The target was a bacterial anti-sigma factor antagonist: MSFTLDRAEDVLTVAVDGQLIVTNRQEFKQAILDAADQGVRIVIVDFTHTGYIDSSGLGALVSLSRRLRDVNGDLRLVGLNDDLRTLFELTRLDALFPLFASRADALASR

The starting design was an 83-residue minibinder: SNETAPEKALRLAIEASKDLYEKLKKAKEEGSPEEKLNIAKVEILKQFPKDLVAENKEDPELANELKAQLEAEIKRLSALIAQ

Here is the predicted structure of the unmutated complex.
């Protein structure tokens, strides 16, 4: 249930360890919004070690994506496993997010 | 621990949410019939309209669009189950 943040210039990478759910989504949102207030524009969320995302977690991702677009930023997702990809497809949210195989691919799309 | 009644209710809701997800995962792994898969999908999807709207109050057009999309998918799957 922890987030590891790494910032380089206007890019923030957030690794989600375990899960993104109702009890931790506000901490997740606040960390990213604080970074955006300080000039971050590209946020890469790395789900490689994430096993579960609930409806509140998905809602938070939608909200963050919209808020970053308000400042000409972008929220990019990497590392979704097959089960999580199924969840995005079931909710049709796979159409809303740039999905990348790796952090390198997500960074190259600047 | 000194878990309050609201904190216990939240923990149980999270566990119930995970159980629905595991039910779909298990049904897929077992090669279950489409009707059983659609029942599990509807159970999961019913959690989403309220929470997506709540998390996106500041963008009501997007929130309403997502809610409508999810409710339509729930209705579509429910009709297939009833056949």
């Amino acid at each position: 249930m922890s987030f590891t943040l790494d910032r380089a210039e206007d890019v923030l990478t957030v690794a989600v360890d375990g899960q993104l759910i109702v009890t931790n989504r506000q901490e997740f949102k606040q960390a990213i919004l604080d970074a955006a207030d300080q000039g971050v524009r590209i946020v890469i969320v790395d789900f490689t070690h994430t096993g579960y995302i609930d409806s509140s977690g998905l809602g938070a991702l939608v909200s963050l994506s919209r808020r970053l677009r308000d400042v000409n930023g972008d929220l990019r997702l990497v590392g979704l496993n097959d089960d999580l990809r199924t969840l995005f497809e079931l909710t049709r949210l796979d159409a809303l997010f740039p999905l990348f195989a790796s952090r390198a691919d997500a960074l190259a799309s600047r | 621990s000194n878990e309050t009644a609201p904190e216990k209710a939240l923990r149980l809701a999270i566990e119930a949410s995970k159980d629905l997800y595991e039910k779909l995962k298990k049904a897929k792994e077992e090669g279950s019939p489409e009707e059983k898969l659609n029942i599990a999908k509807v159970e999961i999807l019913k959690q989403f309209p309220k929470d997506l709207v709540a998390e996106n109050k500041e963008d009501p057009e997007l929130a309403n669009e997502l809610k409508a999309q999810l409710e339509a998918e729930i209705k579509r799957l429910s009709a297939l189950i009833a056949q």

Three binder helices formed the starting interface. Helix 1 lay against target I21, V22, T23, Y52 and D83. Helix 2 covered a largely nonpolar patch at target L58, L87, L90 and T91 and, with the following loop, offered acidic side chains to target R25, K29, R66 and R67. Helix 3 met target V62, T91 and R92.

None of these binders was made or assayed, and all structures and effects on binding are predictions. Each mutant was compared with the parent sequence, meaning the best design up to that point.

## Mutant 1

Swapping Y to M at position 21, L to P at position 45 and L to S at position 70 gave a far poorer predicted binder, with no reliable placement on the target. Binder Y21 had rested against target Y52 and D83, while both leucines had met target T91. Proline may also have disrupted helix 2, since it cannot donate a backbone hydrogen bond.

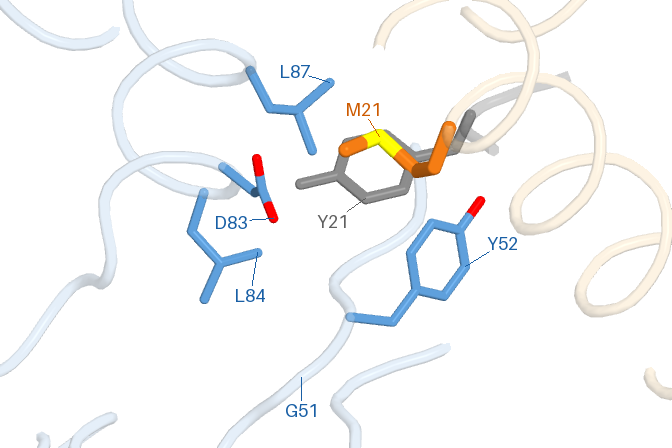
Y to M at position 21 is overlaid on the parent pose, with the old side chain gray, the new one orange and target residues, including Y52 and D83, blue. These views use one predicted model apiece and draw its polar contacts as dashes; the text goes by what most predictions agree on, which may be fewer bonds.

## Mutant 2

With Y to A at position 21 and L to V at position 52, the modelled interaction became much weaker. No convincing complex emerged. Alanine could replace neither the packing of binder Y21 nor its hydrogen bonds to the backbone of target D83 and L84. Binder L52 had only grazed the target, but valine may have suited helix 2 less well.

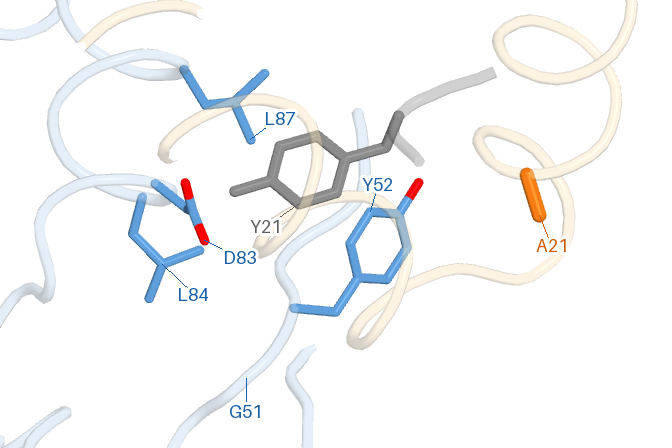
Y to A at position 21 is overlaid on the parent pose beside target Y52, D83 and L84.

## Mutant 3

The helix 2 swaps L to T at position 45 and N to I at position 56 were predicted to be very harmful, leaving the binding mode uncertain. Threonine offered less nonpolar surface to target L90 and T91, and isoleucine lacked the amide that had hydrogen-bonded to the backbone of target G59 and S63.

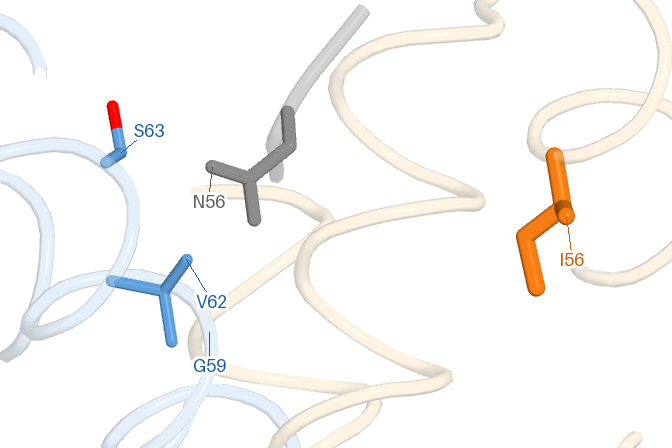
N to I at position 56 is overlaid on the parent pose near target G59, V62 and S63.

## Mutant 4

Combining L to Q at position 10, K to R at position 18 and P to A at position 49 produced a poorer predicted binder. Helix 1 appeared to loosen: binder position 10 lost its packing against target T23, position 18 its hydrogen bond to target Q19, and binder S17 its bonds to target Y52. Position 49 made no lasting contact in either form.

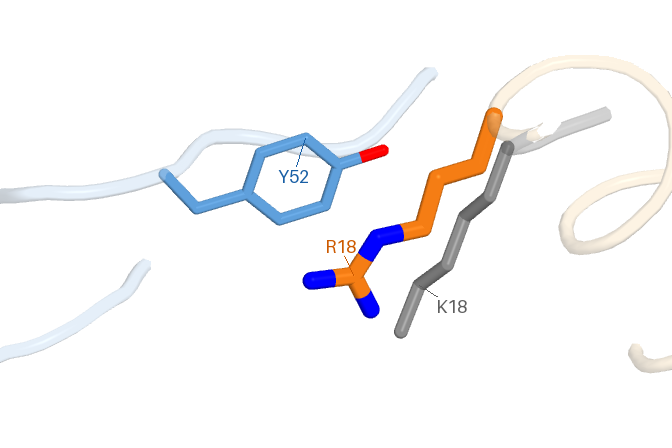
K to R at position 18 appears beside target Y52, with the parent overlaid on the new pose.

## Mutant 5

A much weaker binder was expected from K to E at position 41, E to Y at position 55 and L to F at position 66. It could not be docked reliably. Tyrosine removed the helix 2 charge that had paired with target R25 and K29, a plausible cost, while the other swaps altered side chains resting on target L90 and V62.

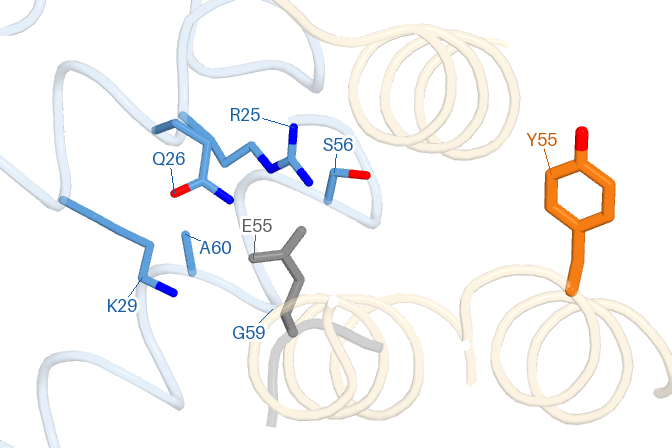
E to Y at position 55 is overlaid on the parent pose near target R25 and K29.

## Mutant 6

The modelled interaction weakened greatly with I to A at position 14, F to I at position 48 and E to R at position 58. Binder A14 no longer reached target I21, and binder I48 lost the ring's contacts with target L58, L87 and T91. In the loop, charge reversal removed the salt bridge to target R67.

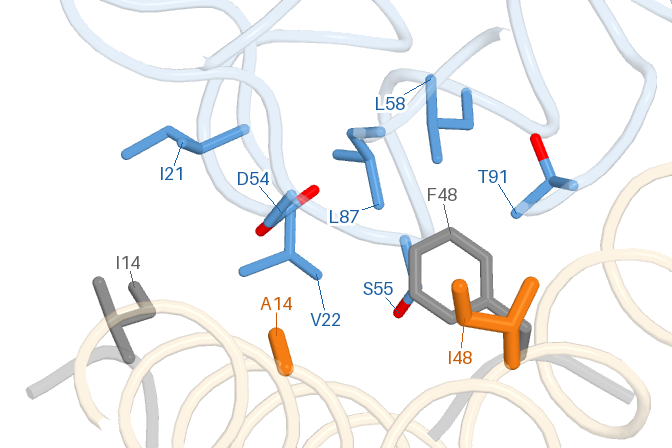
F to I at position 48 and I to A at position 14 appear with target I21, V22, L58 and T91.

## Mutant 7

Swapping K to R at position 18 and F to Y at position 48 gave a better predicted binder, which became the parent sequence. Binder R18 kept the contacts with target Q19 and Y52, while binder Y48 retained aromatic packing against target S55, L58 and T91, though not L87. Polar contacts around target D83 also rearranged, but no contact clearly explained the gain.

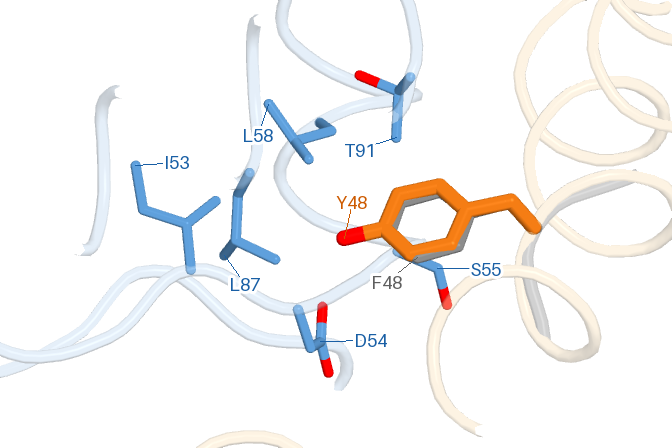
F to Y at position 48 appears with target S55, L58, L87 and T91.

## Mutant 8

Together, K to E at position 8, Y to F at position 48 and L to V at position 70 were predicted to be very harmful. The shorter binder V70, in helix 3, scarcely reached target T91. However, binder F48 remained well packed and position 8 stayed off the interface, so the contacts explained little of so large a loss.

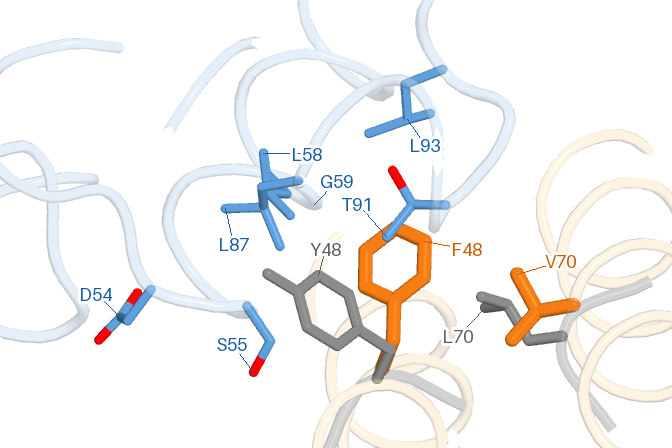
Y to F at position 48 and L to V at position 70 appear with target L58, T91 and L93.

## Mutant 9

Changing R to V at position 18 and Q to W at position 69 made the modelled interaction far weaker, with no dependable pose. Valine could not supply the side-chain hydrogen bond to target Q19. Tryptophan may have been too bulky where binder Q69 had bonded to the backbone of target T91.

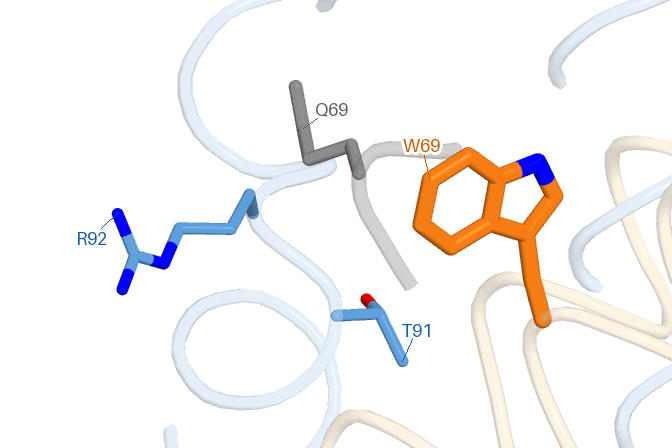
Q to W at position 69 is overlaid on the parent pose beside target T91 and R92.

## Mutant 10

The mutant carrying Y to N at position 21 and N to V at position 56 was a far poorer predicted binder. Its placement was unresolved. It lacked both the ring that had lain against target Y52, D83, L84 and L87 and the amide that had bonded to the backbone of target G59 and S63.

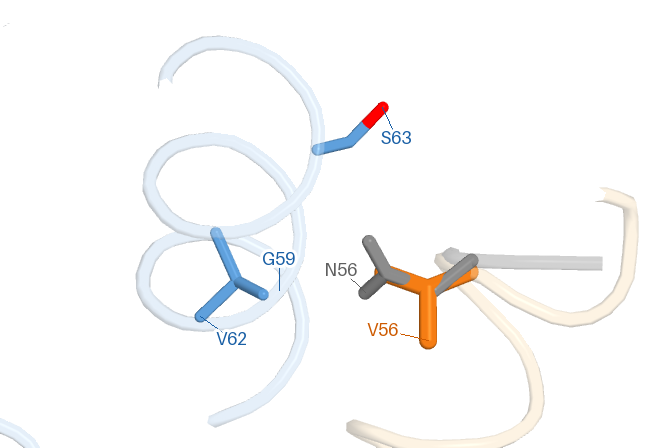
N to V at position 56 appears with target G59, V62 and S63.

## Mutant 11

The swaps K to N at position 25, K to R at position 28 and L to N at position 52 were expected to give a much weaker binder. Although binder N52 met target S55, the pose moved and positions 25 and 28 nearly lost touch with target D83 and T86. Keeping a positive charge at position 28 did not preserve its salt bridge.

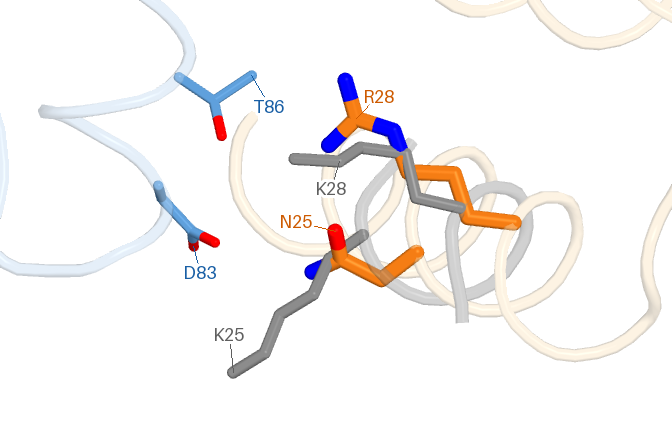
K to R at position 28 and K to N at position 25 appear near target D83 and T86, with the parent overlaid on the new pose.

## Mutant 12

Predicted binding fell sharply with D to E at position 59, L to R at position 70 and L to M at position 77. No trustworthy complex resulted. Arginine introduced charge where binder L70 had packed against target T91, and the longer loop acid may have disturbed pairing with target R66. Binder L77 had only brushed target L90.

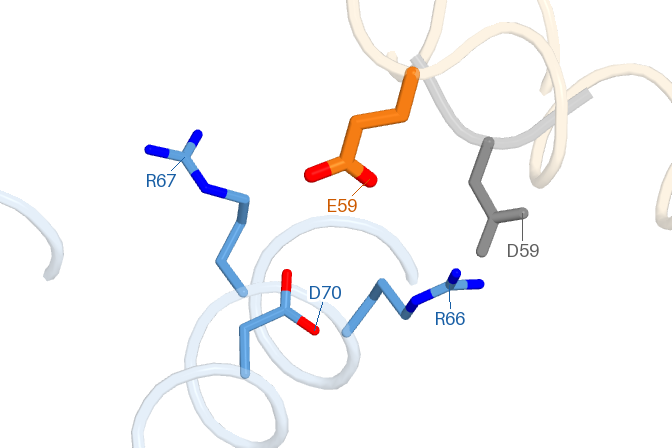
D to E at position 59 appears with target R66, R67 and D70.

## Mutant 13

With A to V at position 5, N to Y at position 38 and E to D at position 58, the modelled interaction became stronger, and all three swaps entered the parent sequence. The binder changed pose. Helix 1 gave up contacts with target V22, T23 and Y52, while position 5, previously unengaged, nestled against target S65, R66, R69 and L96.

In the loop, binder D58 formed salt bridges with target R66 and R67, where glutamate had only skimmed the latter. Binder Y38 made no persistent contact. The new packing and charge pairing probably supported the shifted pose.

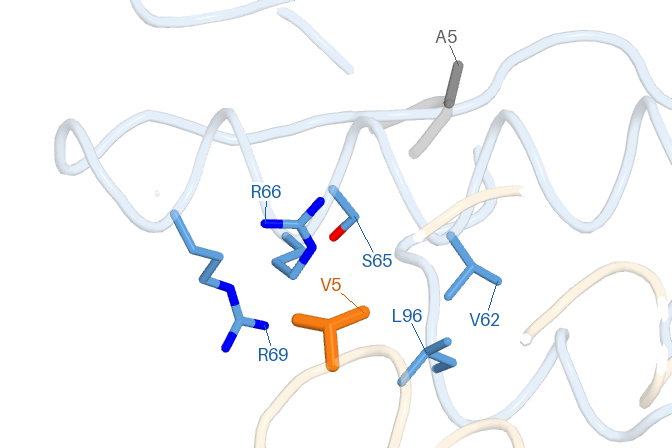
A to V at position 5 appears among target S65, R66, R69 and L96, with the parent overlaid on the new pose.

## Mutant 14

The helix 1 swaps L to M at position 10 and A to L at position 13 were predicted to be harmful. Position 10 stayed clear of the target. Binder L13 gained packing against target T91, but binder E15 lost its salt bridge to target R92, and helix 2 lost contacts with target L90 and L93. The added bulk may have displaced these neighbours.

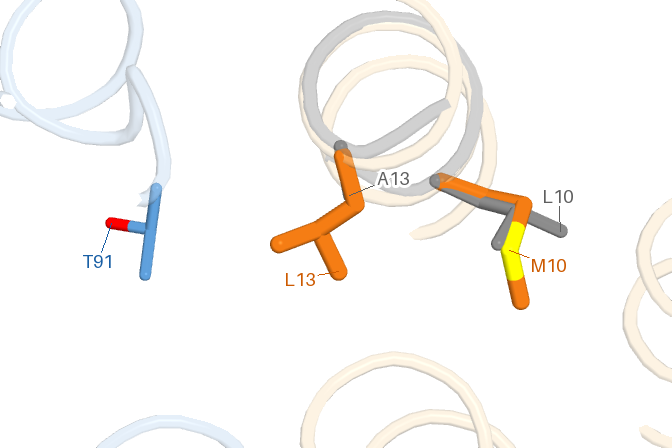
A to L at position 13 and L to M at position 10 appear with target T91.

## Mutant 15

Changing V to A at position 5 and D to E at position 58 yielded a poorer predicted binder. Alanine no longer reached target S65 or R69, and glutamate lost both salt bridges. Because binder Y38 remained, this reversal supported a contribution from the V5 and D58 pair, without separating the two.

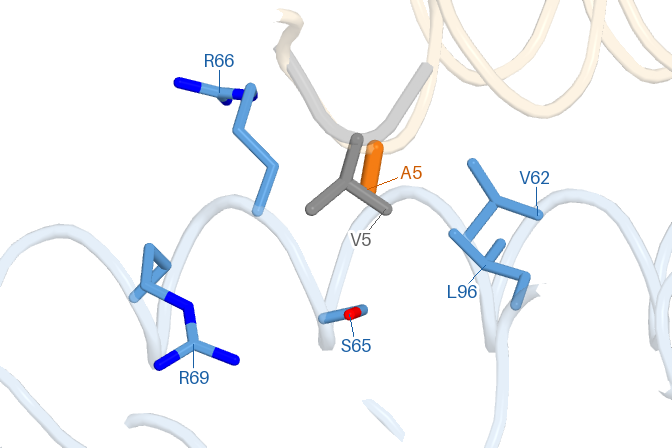
V to A at position 5 appears with target S65, R66, R69 and L96.

## Mutant 16

A far weaker binder was expected from L to I at position 12 and L to V at position 52. Position 12 lost its faint contact with target T91, R92 and A95, and position 52 its packing against target V62. Both new side chains branch close to the backbone, which may have compromised helix packing.

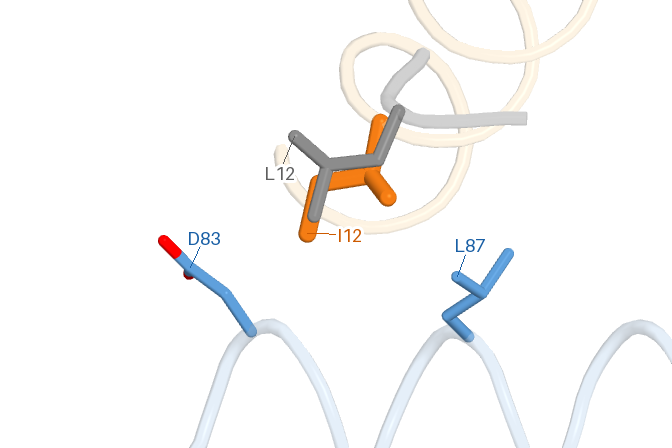
L to I at position 12 appears with target D83 and L87, with the parent overlaid on the new pose.

## Mutant 17

Introducing V to Y at position 5 and L to P at position 12 greatly weakened the modelled interaction. The start of helix 1 left target V62, R66 and L96, and the helix returned to target I21 and V22. Tyrosine may have been too large for valine's niche, or proline may have distorted the helix.

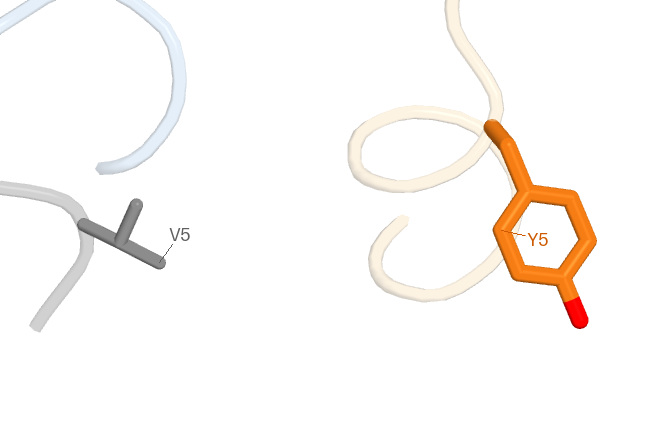
V to Y at position 5 is shown with the parent overlaid on the new pose and no target residue near enough to draw.

## Mutant 18

The helix 2 swaps Y to F at position 48 and D to L at position 51 were predicted to be very harmful. Binder F48 lost contact with target T91. Binder L51 still lay against target S55 and S56 but could not hydrogen-bond to the former, suggesting that one or both of the removed polar groups mattered.

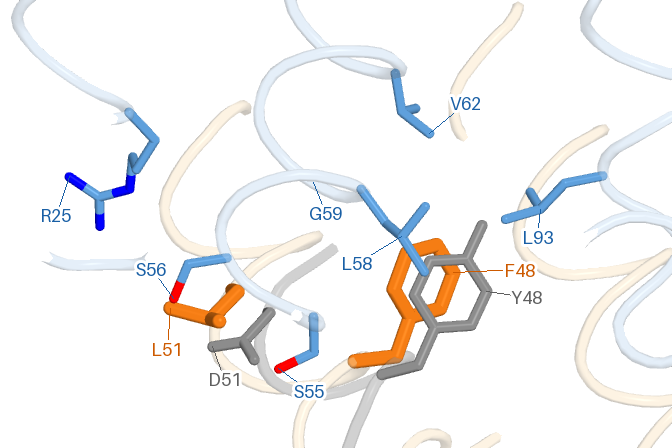
Y to F at position 48 and D to L at position 51 appear with target S55, S56, L58 and L93.

## The final design

Mutant 13 was the best overall and a far better predicted binder than the starting design. It carried A to V at position 5, K to R at position 18, N to Y at position 38, F to Y at position 48 and E to D at position 58.

Its sequence was: SNETVPEKALRLAIEASRDLYEKLKKAKEEGSPEEKLYIAKVEILKQYPKDLVAENKDDPELANELKAQLEAEIKRLSALIAQ

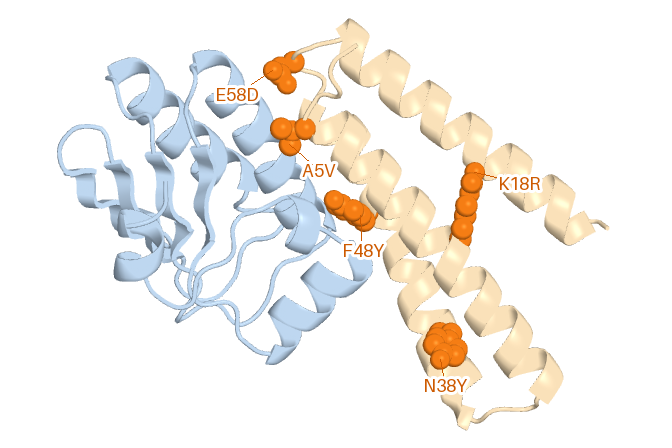
The final complex shows the target in pale blue and the binder in pale orange, with side chains that differ from the start as orange spheres.

In this confidently modelled interface, the predictions favored nonpolar packing bordered by polar and acidic groups. Binder I44, L45, Y48 and L52 covered target L58, V62, L90, T91 and L93, with tyrosine at position 48 in both improved designs. Compact binder V5, P6 and A9 fitted the surface around target V62, R66 and L96. Binder D51 and N56 hydrogen-bonded to target S55 and R66, respectively. Acids met the target's basic residues: binder E15 paired with target R92, binder E55 with target R25 and K29, and binder D58 with target R66 and R67.

The predictions disfavored mutants with proline in mid-helix, large side chains at positions 5 or 13, shorter or polar replacements for the leucines at 45, 52 and 70, or nonpolar and aromatic replacements at 51, 55 and 56. Since every mutant combined swaps, these preferences at single positions remained inferences.